Nanobody substitutions against a CdiI immunity protein

The starting design is a nanobody that sets all three CDR loops against a mostly helical face of its target, a CdiI immunity protein domain-containing protein.

Target: MDQSHLDVRLPPLWEEHRQAPFPGRFRGVNIAGVELILLDSYVAGLALSELSGGLDDDDIPTLWACITDLDKILPLIGDEYCRSYYARLRAIAGFIARGYLPSAI

Starting nanobody: QVQLVESGGGMVQPGGSLRLSCAASGFTFSNHVMSWVRRAPGKGPEWVSVIDNIRGYTSYADSVEGRFTISRDNAKNTLYLQMNSLKPEDTALYYCARNKYYSGHGGFSYWGQGTQVTVSS

Predicted structure:
């Protein structure tokens, strides 16, 4: 049975993120067309889905869109705490993505 | 198979109230950002409101802010829209929608059959 999609680093990183306060002055802020709090919410939903059995087919395109947006906005965030918050989200998304990479090797 | 079933629509006079419900099945409701979307006669879809899954974030279209309240009950897999101070321009078919993320504003991956709200004297 090939059920080892889950990167073992995801559960502790997700728990750290779940406990971290959202950077309050960025609530409702849009950077380069990306609404930051919704991006956080979408990645959180993906993490919860992965931890409870894996992503469905509709979640996989969402994951890649979130990663694209995280990569776009991270260099634009000046605030140190907000940047670290979204860097952790990017790491979370990356760990999720390991389970859905093509197996063409 | 994702199912979203809206209910609670009807006819109401201006100034009245309605509460819409949406029963969700076939996916883990508590993991998803959800929206209400409406389509007035002869018009394209208009986003009404969004509620997130974990941060307590809600947002509303300018046309309904202060009058409508989105909420969810994850234990019952149900999304709600409380509509107060209804106006004739609120007349529309109201859809419960599961958000799909795209760069910028997202679309919706699933929606129900809709429930009709008619506001007229």
């Amino acid at each position: 049975m090939d059920q080892s999609h889950l990167d073992v680093r995801l559960p502790p990183l997700w728990e750290e993120h779940r406990q971290a306060p959202f950077p309050g002055r960025f609530r409702g802020v849009n950077i380069a067309g990306v609404e930051l709090i919704l991006l956080d919410s979408y990645v959180a939903g993906l993490a919860l889905s992965e931890l409870s059995g894996g992503l469905d087919d509709d979640d996989i395109p969402t994951l890649w869109a979130c990663i694209t947006d995280l990569d776009k906005i991270l260099p634009l965030i000046g605030d140190e705490y907000c940047r670290s918050y979204y860097a952790r989200l990017r790491a979370i998304a990356g760990f999720i993505a390991r389970g859905y990479l093509p197996s063409a090797i | 198979q994702v199912q979203l079933v809206e209910s609670g629509g009807g006819m109401v006079q201006p100034g009245g109230s309605l509460r819409l419900s949406c029963a969700a099945s076939g996916f883990t409701f508590s993991n998803h950002v959800m929206s209400w979307v409406r389509r007035a006669p002869g018009k394209g879809p208009e986003w009404v409101s969004v509620i997130d899954n974990i941060r307590g974030y809600t947002s509303y279209a300018d046309s309904v802010e202060g009058r409508f309240t989105i909420s969810r009950d994850n234990a019952k897999n149900t999304l709600y829209l409380q509509m107060n101070s209804l106006k004739p321009e609120d007349t529309a078919l109201y859809y419960c929608a599961r958000n799909k993320y795209y760069s910028g504003h997202g679309g919706f991956s699933y929606w129900g059959q809709g429930t009709q709200v008619t506001v007229s004297s």

Numbering runs sequentially along each chain, without an antibody scheme. CDR1 and CDR2 lie along the target's helical stretch from I37 to S49, while CDR3 meets the target's Y42 and its acidic D58 and D69. All structures here are computed, and every verdict rests on a predicted interface, with no affinity measured. Each candidate carries one binder substitution and is compared with the reference, the best design so far.

What happens when N99D turns a CDR3 amide into an acid? The candidate scores far above the start and becomes the reference. Both side chains touch and hydrogen-bond to target Y42, but a carboxylate may accept that bond better. Elsewhere, binder R98 gains a salt bridge to target D56, and binder D52 and R55 settle against target S41 and I37.

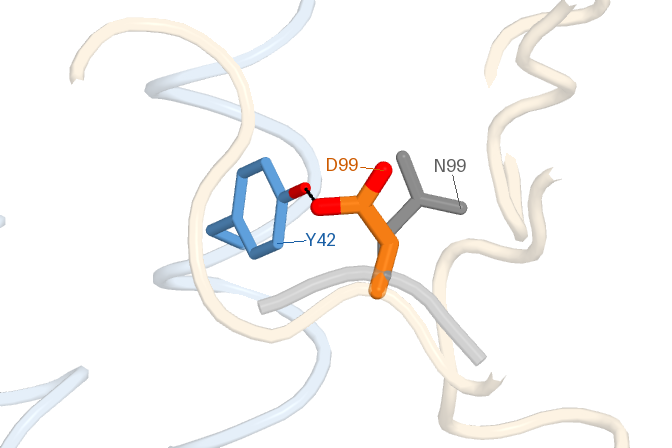
N99D beside target Y42, with the old side chain gray, the new one orange and the target blue. Only one of the repeated predictions is pictured each time, with dashes for its possible hydrogen bonds; the text counts only contacts that most of the models share.

How does N31P fare in CDR1? It is predicted to diminish binding greatly. Proline rests against target L48 but cannot replace asparagine's hydrogen bond to target S49, and its rigid ring may also constrain the loop.

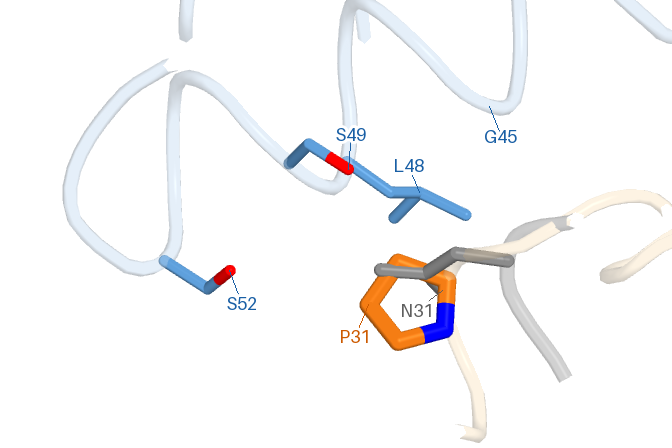
N31P with target G45, L48, S49 and S52.

What does R55G do in CDR2? It scores far below the reference. Arginine forms a salt bridge with target D40, leans on target I37 and hydrogen-bonds to target Y85 and, through its backbone, target R27. With glycine the binder cannot be placed reliably, which suggests that the long, positive side chain is an anchor.

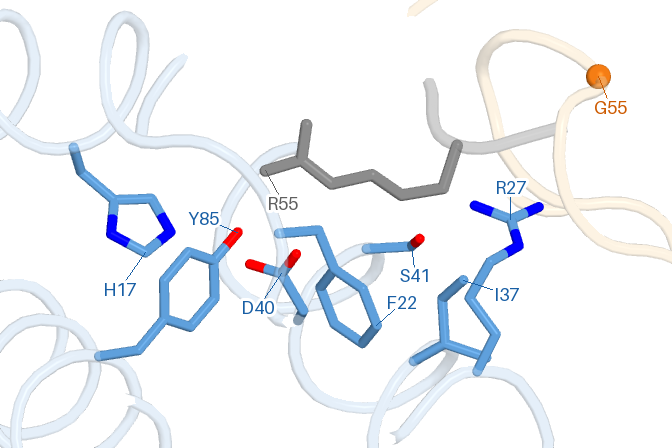
R55G laid onto the reference pose, near target R27, I37, D40 and Y85.

And its neighbor, with I54S? This candidate underperforms in silico. Isoleucine sits against target A44, whereas the shorter serine only grazes target S41 and A44. New packing by binder N31 and N53 apparently does not compensate.

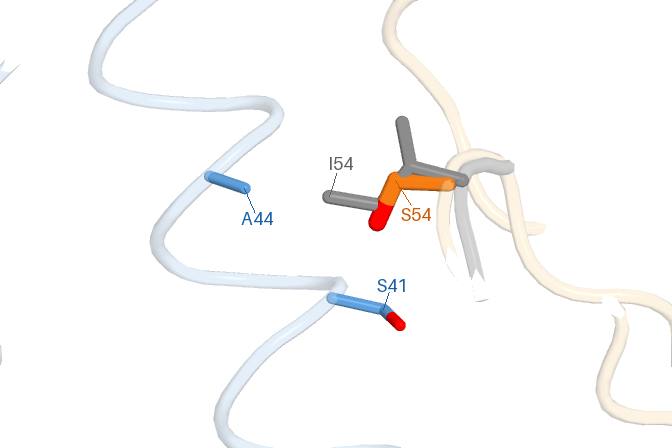
I54S with target S41 and A44.

What follows from S103V in CDR3? It scores about level with the reference and is not kept. Serine's hydrogen bond to target D69 goes, and valine finds no lasting partner, so that bond seems dispensable.

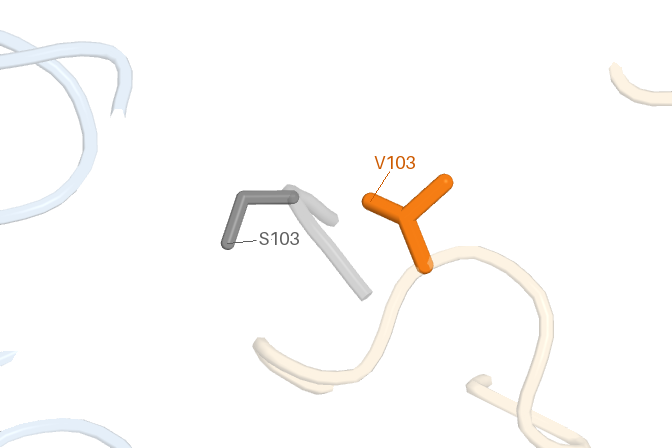
S103V, with the old binder laid onto the new pose.

How does leucine compare with aspartate in D99L? It underperforms badly in silico. Leucine still touches target Y42 but hydrogen-bonds to it only through the backbone. Although CDR3 gains other backbone bonds, binder N31 and N53 lose their bonds to target S49 and S41, so the cost may be spread across the loops.

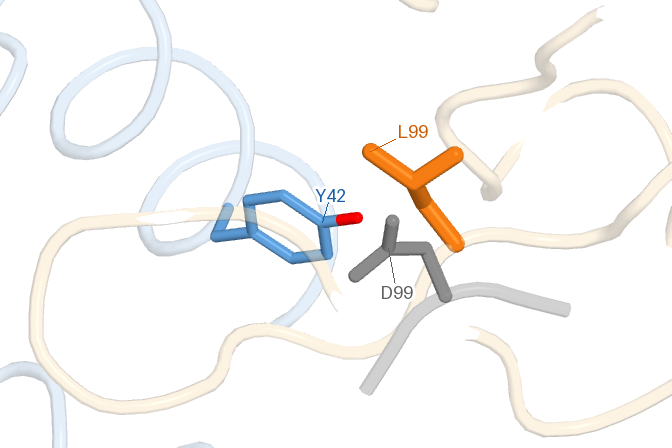
D99L beside target Y42.

What comes of a larger ring in CDR2, with Y57W? The substitution is predicted to diminish binding sharply. Tyrosine hydrogen-bonds to target E35 and covers target I37 and L38, while tryptophan lies against target F22 and I37 without that bond. Binder D52 and N53 also lose their hydrogen bonds to target S41, as though the bulk displaces the loop.

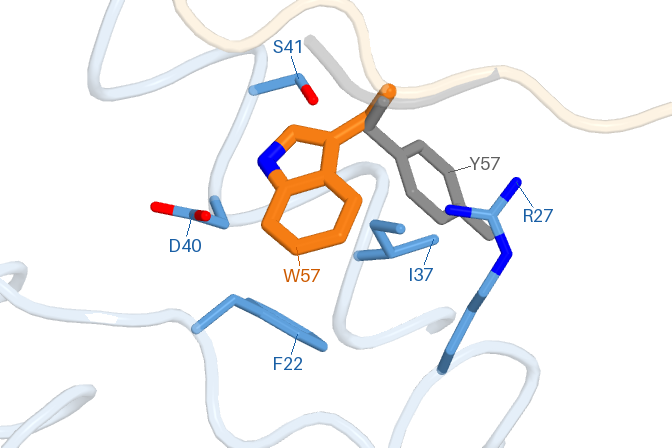
Y57W near target F22, R27 and I37, with the old binder laid onto the new pose.

Where does I54N land? It scores about the same as the reference, which stays. Asparagine keeps the contact with target A44 and adds target S41, though binder N53 loses its hydrogen bond. Set beside serine, this suggests that size matters more here than hydrophobicity.

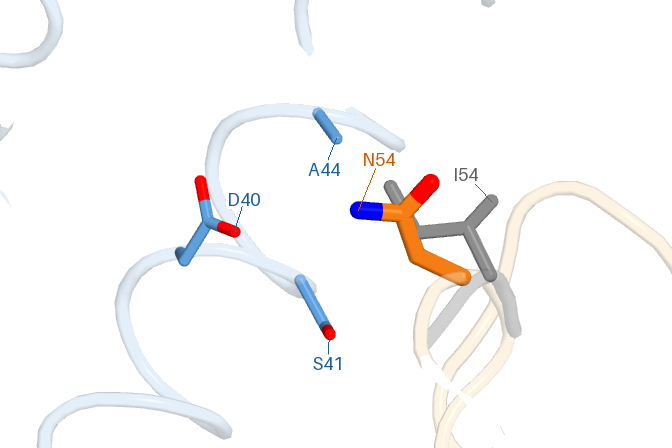
I54N with target D40, S41 and A44.

What does one more carbon do in CDR1, with V33I? The candidate scores far below the reference. Valine touches target Y42, and isoleucine reaches target S41 too, but binder N53 loses its bond to that serine's backbone. The enlarged, beta-branched side chain may crowd this spot.

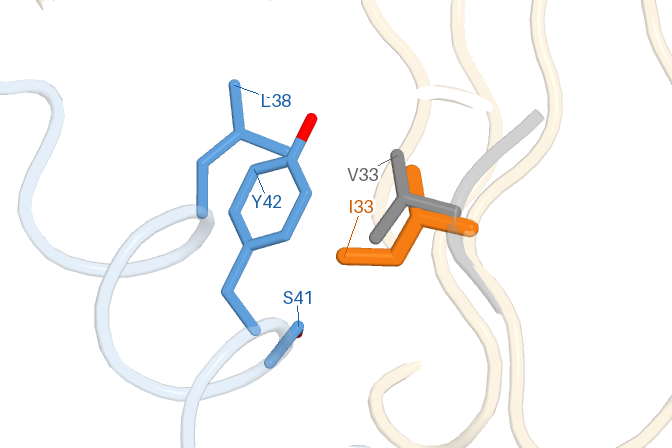
V33I with target L38, S41 and Y42.

What about Y57R, which puts a positive charge near target E35? It underperforms heavily in silico. The tyrosine's ring and its hydroxyl bond to that glutamate are removed, and no dependable pose emerges to show what arginine does instead.

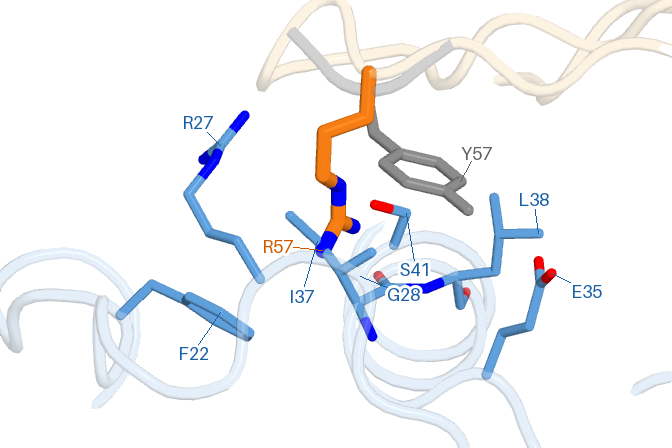
Y57R laid onto the reference pose, near target R27, E35, I37 and L38.

How does an aromatic ring fare in V33Y? It scores far below the reference. Valine fits against target Y42, whereas tyrosine leaves the binder's placement uncertain, plausibly because the ring lacks room.

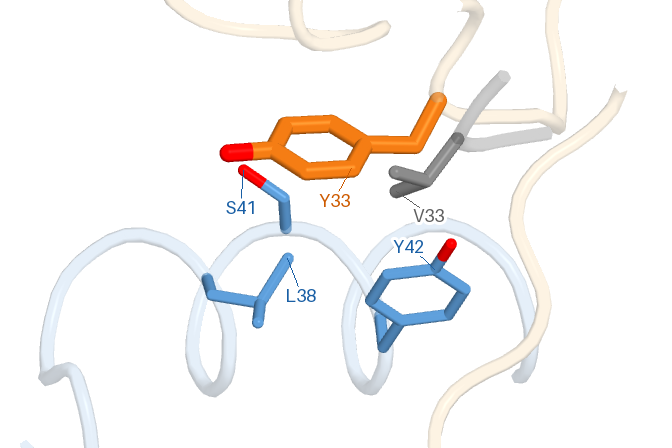
V33Y with target L38, S41 and Y42.

What is the effect of N53K in CDR2? It is predicted to diminish binding greatly. Asparagine's short amide hydrogen-bonds to the backbone of target S41. The lysine candidate has no trustworthy pose, perhaps because so long a side chain cannot fit that close to the helix.

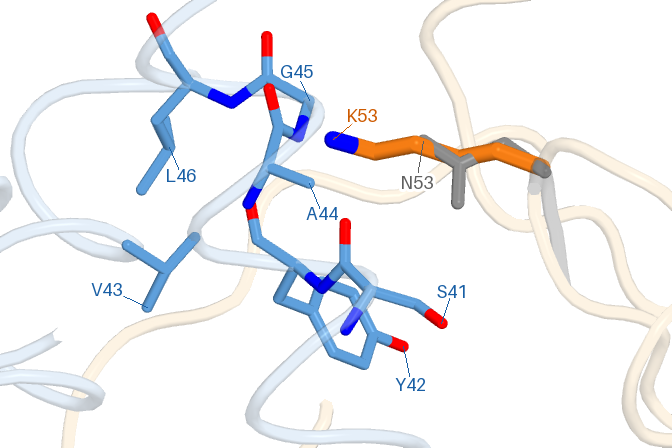
N53K laid onto the reference pose, near target S41, Y42, A44 and G45.

What if G56L adds a side chain to CDR2? The candidate scores below the reference. Glycine only brushes target R27, and leucine makes no consistent contact, while binder N53 and R55 lose hydrogen bonds to target S41 and R27. Glycine may permit a loop shape that serves its neighbors.

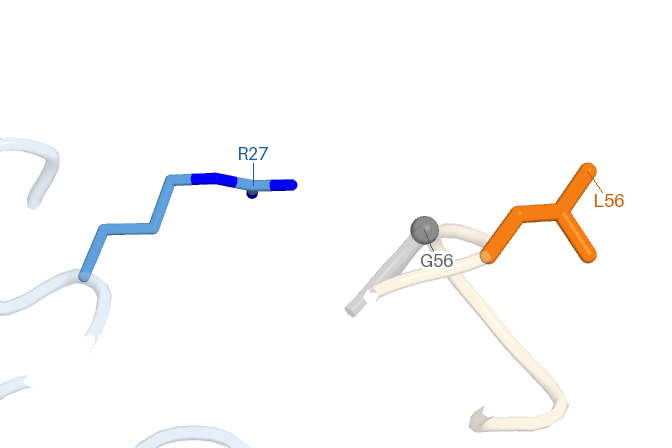
G56L beside target R27.

What happens when K100L removes a charge from CDR3? The candidate outperforms the reference in silico and takes its place. Lysine merely skims target Y42, D58 and T62, with no salt bridge despite the nearby acid. Leucine nestles against target D58, and binder N31 gains contact with target L48, so packing seems more useful here than a loosely placed charge.

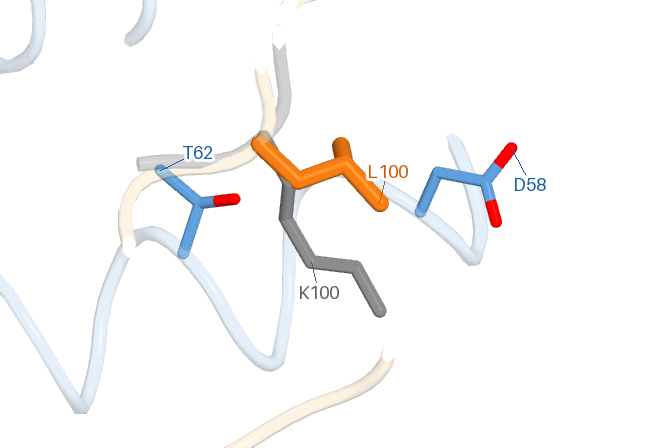
K100L with target D58 and T62.

How does V33L turn out? It is predicted to boost binding and is carried forward. Leucine touches target S41 and Y42, as valine does in the current reference, so the local contacts do not explain the gain. Branching farther from the backbone may fit better than it does in valine or isoleucine. Meanwhile binder I54 reaches target S41, and binder R55 trades hydrogen bonds with target R27 and Y85 for bonds to target S41 and the I37 backbone.

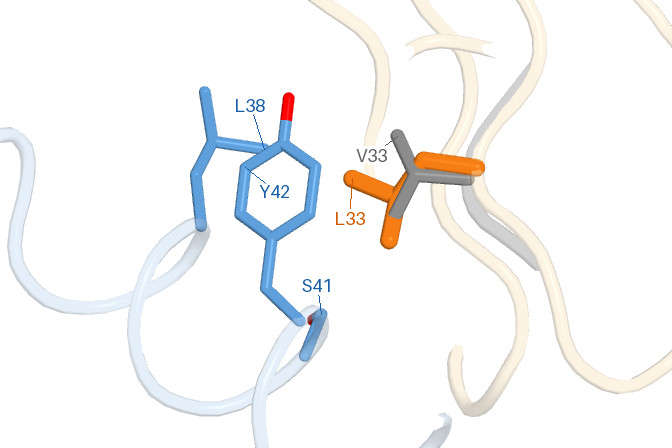
V33L with target L38, S41 and Y42.

What does removing a hydroxyl do, in Y57F? This candidate scores far below the reference. The ring still covers target I37 and L38 but loses contact with target R27 and E35, including the hydrogen bond, and binder I54 comes away from the helix. The hydroxyl probably helps hold CDR2 in position.

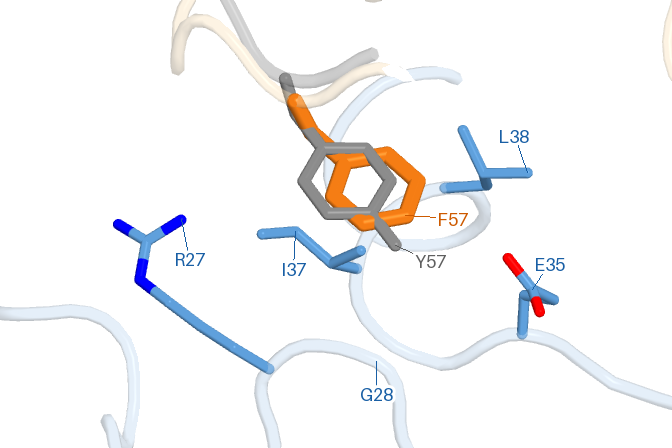
Y57F with target R27, E35, I37 and L38.

How does L33Y compare with this reference? It underperforms by a wide margin in silico. Leucine's seat against target S41 and Y42 gives way to an uncertain pose, again consistent with too little space for a ring.

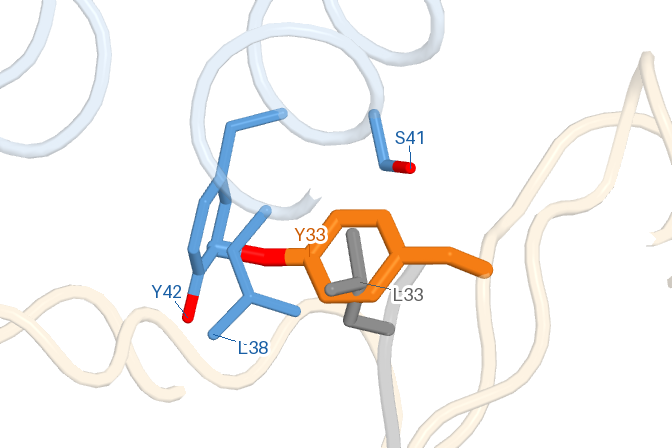
L33Y with target L38, S41 and Y42.

And a flexible, charged side chain there, with L33R? It is predicted to diminish binding severely. No reliable arrangement replaces leucine's contacts with target S41 and Y42. Arginine is probably too long, and its charge may be costly to bury.

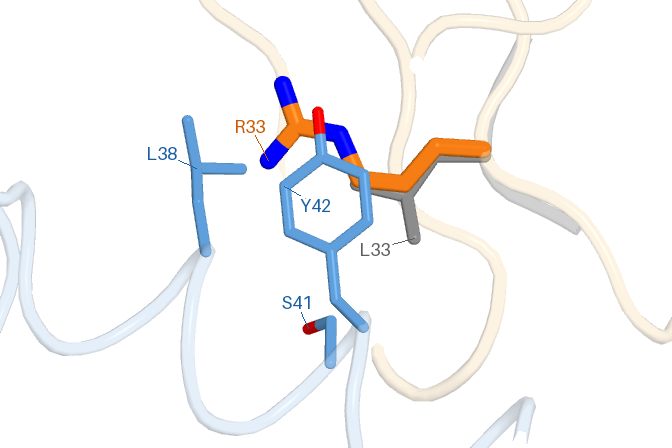
L33R laid onto the reference pose, near target L38, S41 and Y42.

What does exchanging amide for acid do in N53D? The candidate scores far below the reference. Asparagine bonds to the backbone of target S41, whereas aspartate holds no stable contact, and binder I54 and R55 change partners. A backbone carbonyl needs a hydrogen-bond donor, which a carboxylate lacks, and that may be why this exchange behaves so differently at binder position 99.

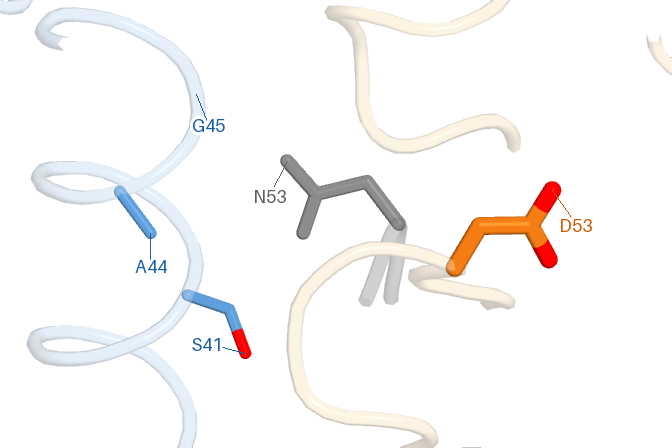
N53D with target S41, A44 and G45.

The best design overall carries V33L, N99D and K100L. It scores far above the start, and its interface is predicted with confidence.

Final nanobody: QVQLVESGGGMVQPGGSLRLSCAASGFTFSNHLMSWVRRAPGKGPEWVSVIDNIRGYTSYADSVEGRFTISRDNAKNTLYLQMNSLKPEDTALYYCARDLYYSGHGGFSYWGQGTQVTVSS

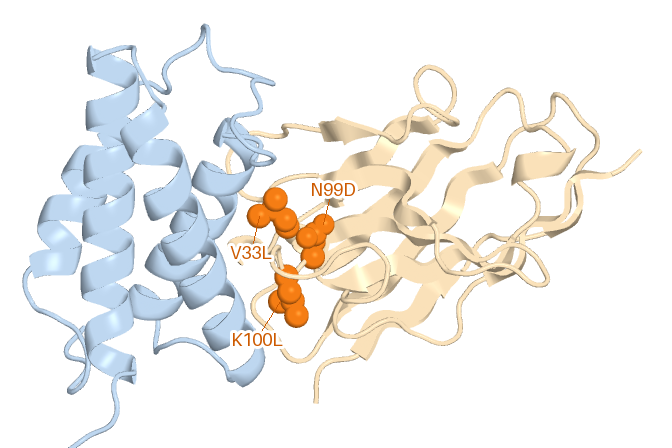
The final complex, with the target pale blue, the binder pale orange and the side chains changed by V33L, N99D and K100L as orange spheres.

What, then, does this target want from a binder? The predictions favor a close fit around target S41 and Y42, supplied by leucine at binder position 33, a short donor amide at 53 and aspartate at 99. In CDR2 they also favor R55 paired with target D40, glycine at 56, and Y57 with its ring on target I37 and L38 and its hydroxyl on target E35. In CDR3, leucine is preferred to lysine at 100. Binder R98, Y101 and Y110 engage the target's aspartates, although no candidate tests them.

Some latitude appears at binder position 54, which accepts isoleucine or asparagine, and at 103, which accepts serine or valine. The predictions argue against proline at 31, isoleucine, tyrosine or arginine at 33, a charged side chain at 53, shrinking 54 to serine or 55 to glycine, leucine at 56 or 99, and giving up the tyrosine at 57.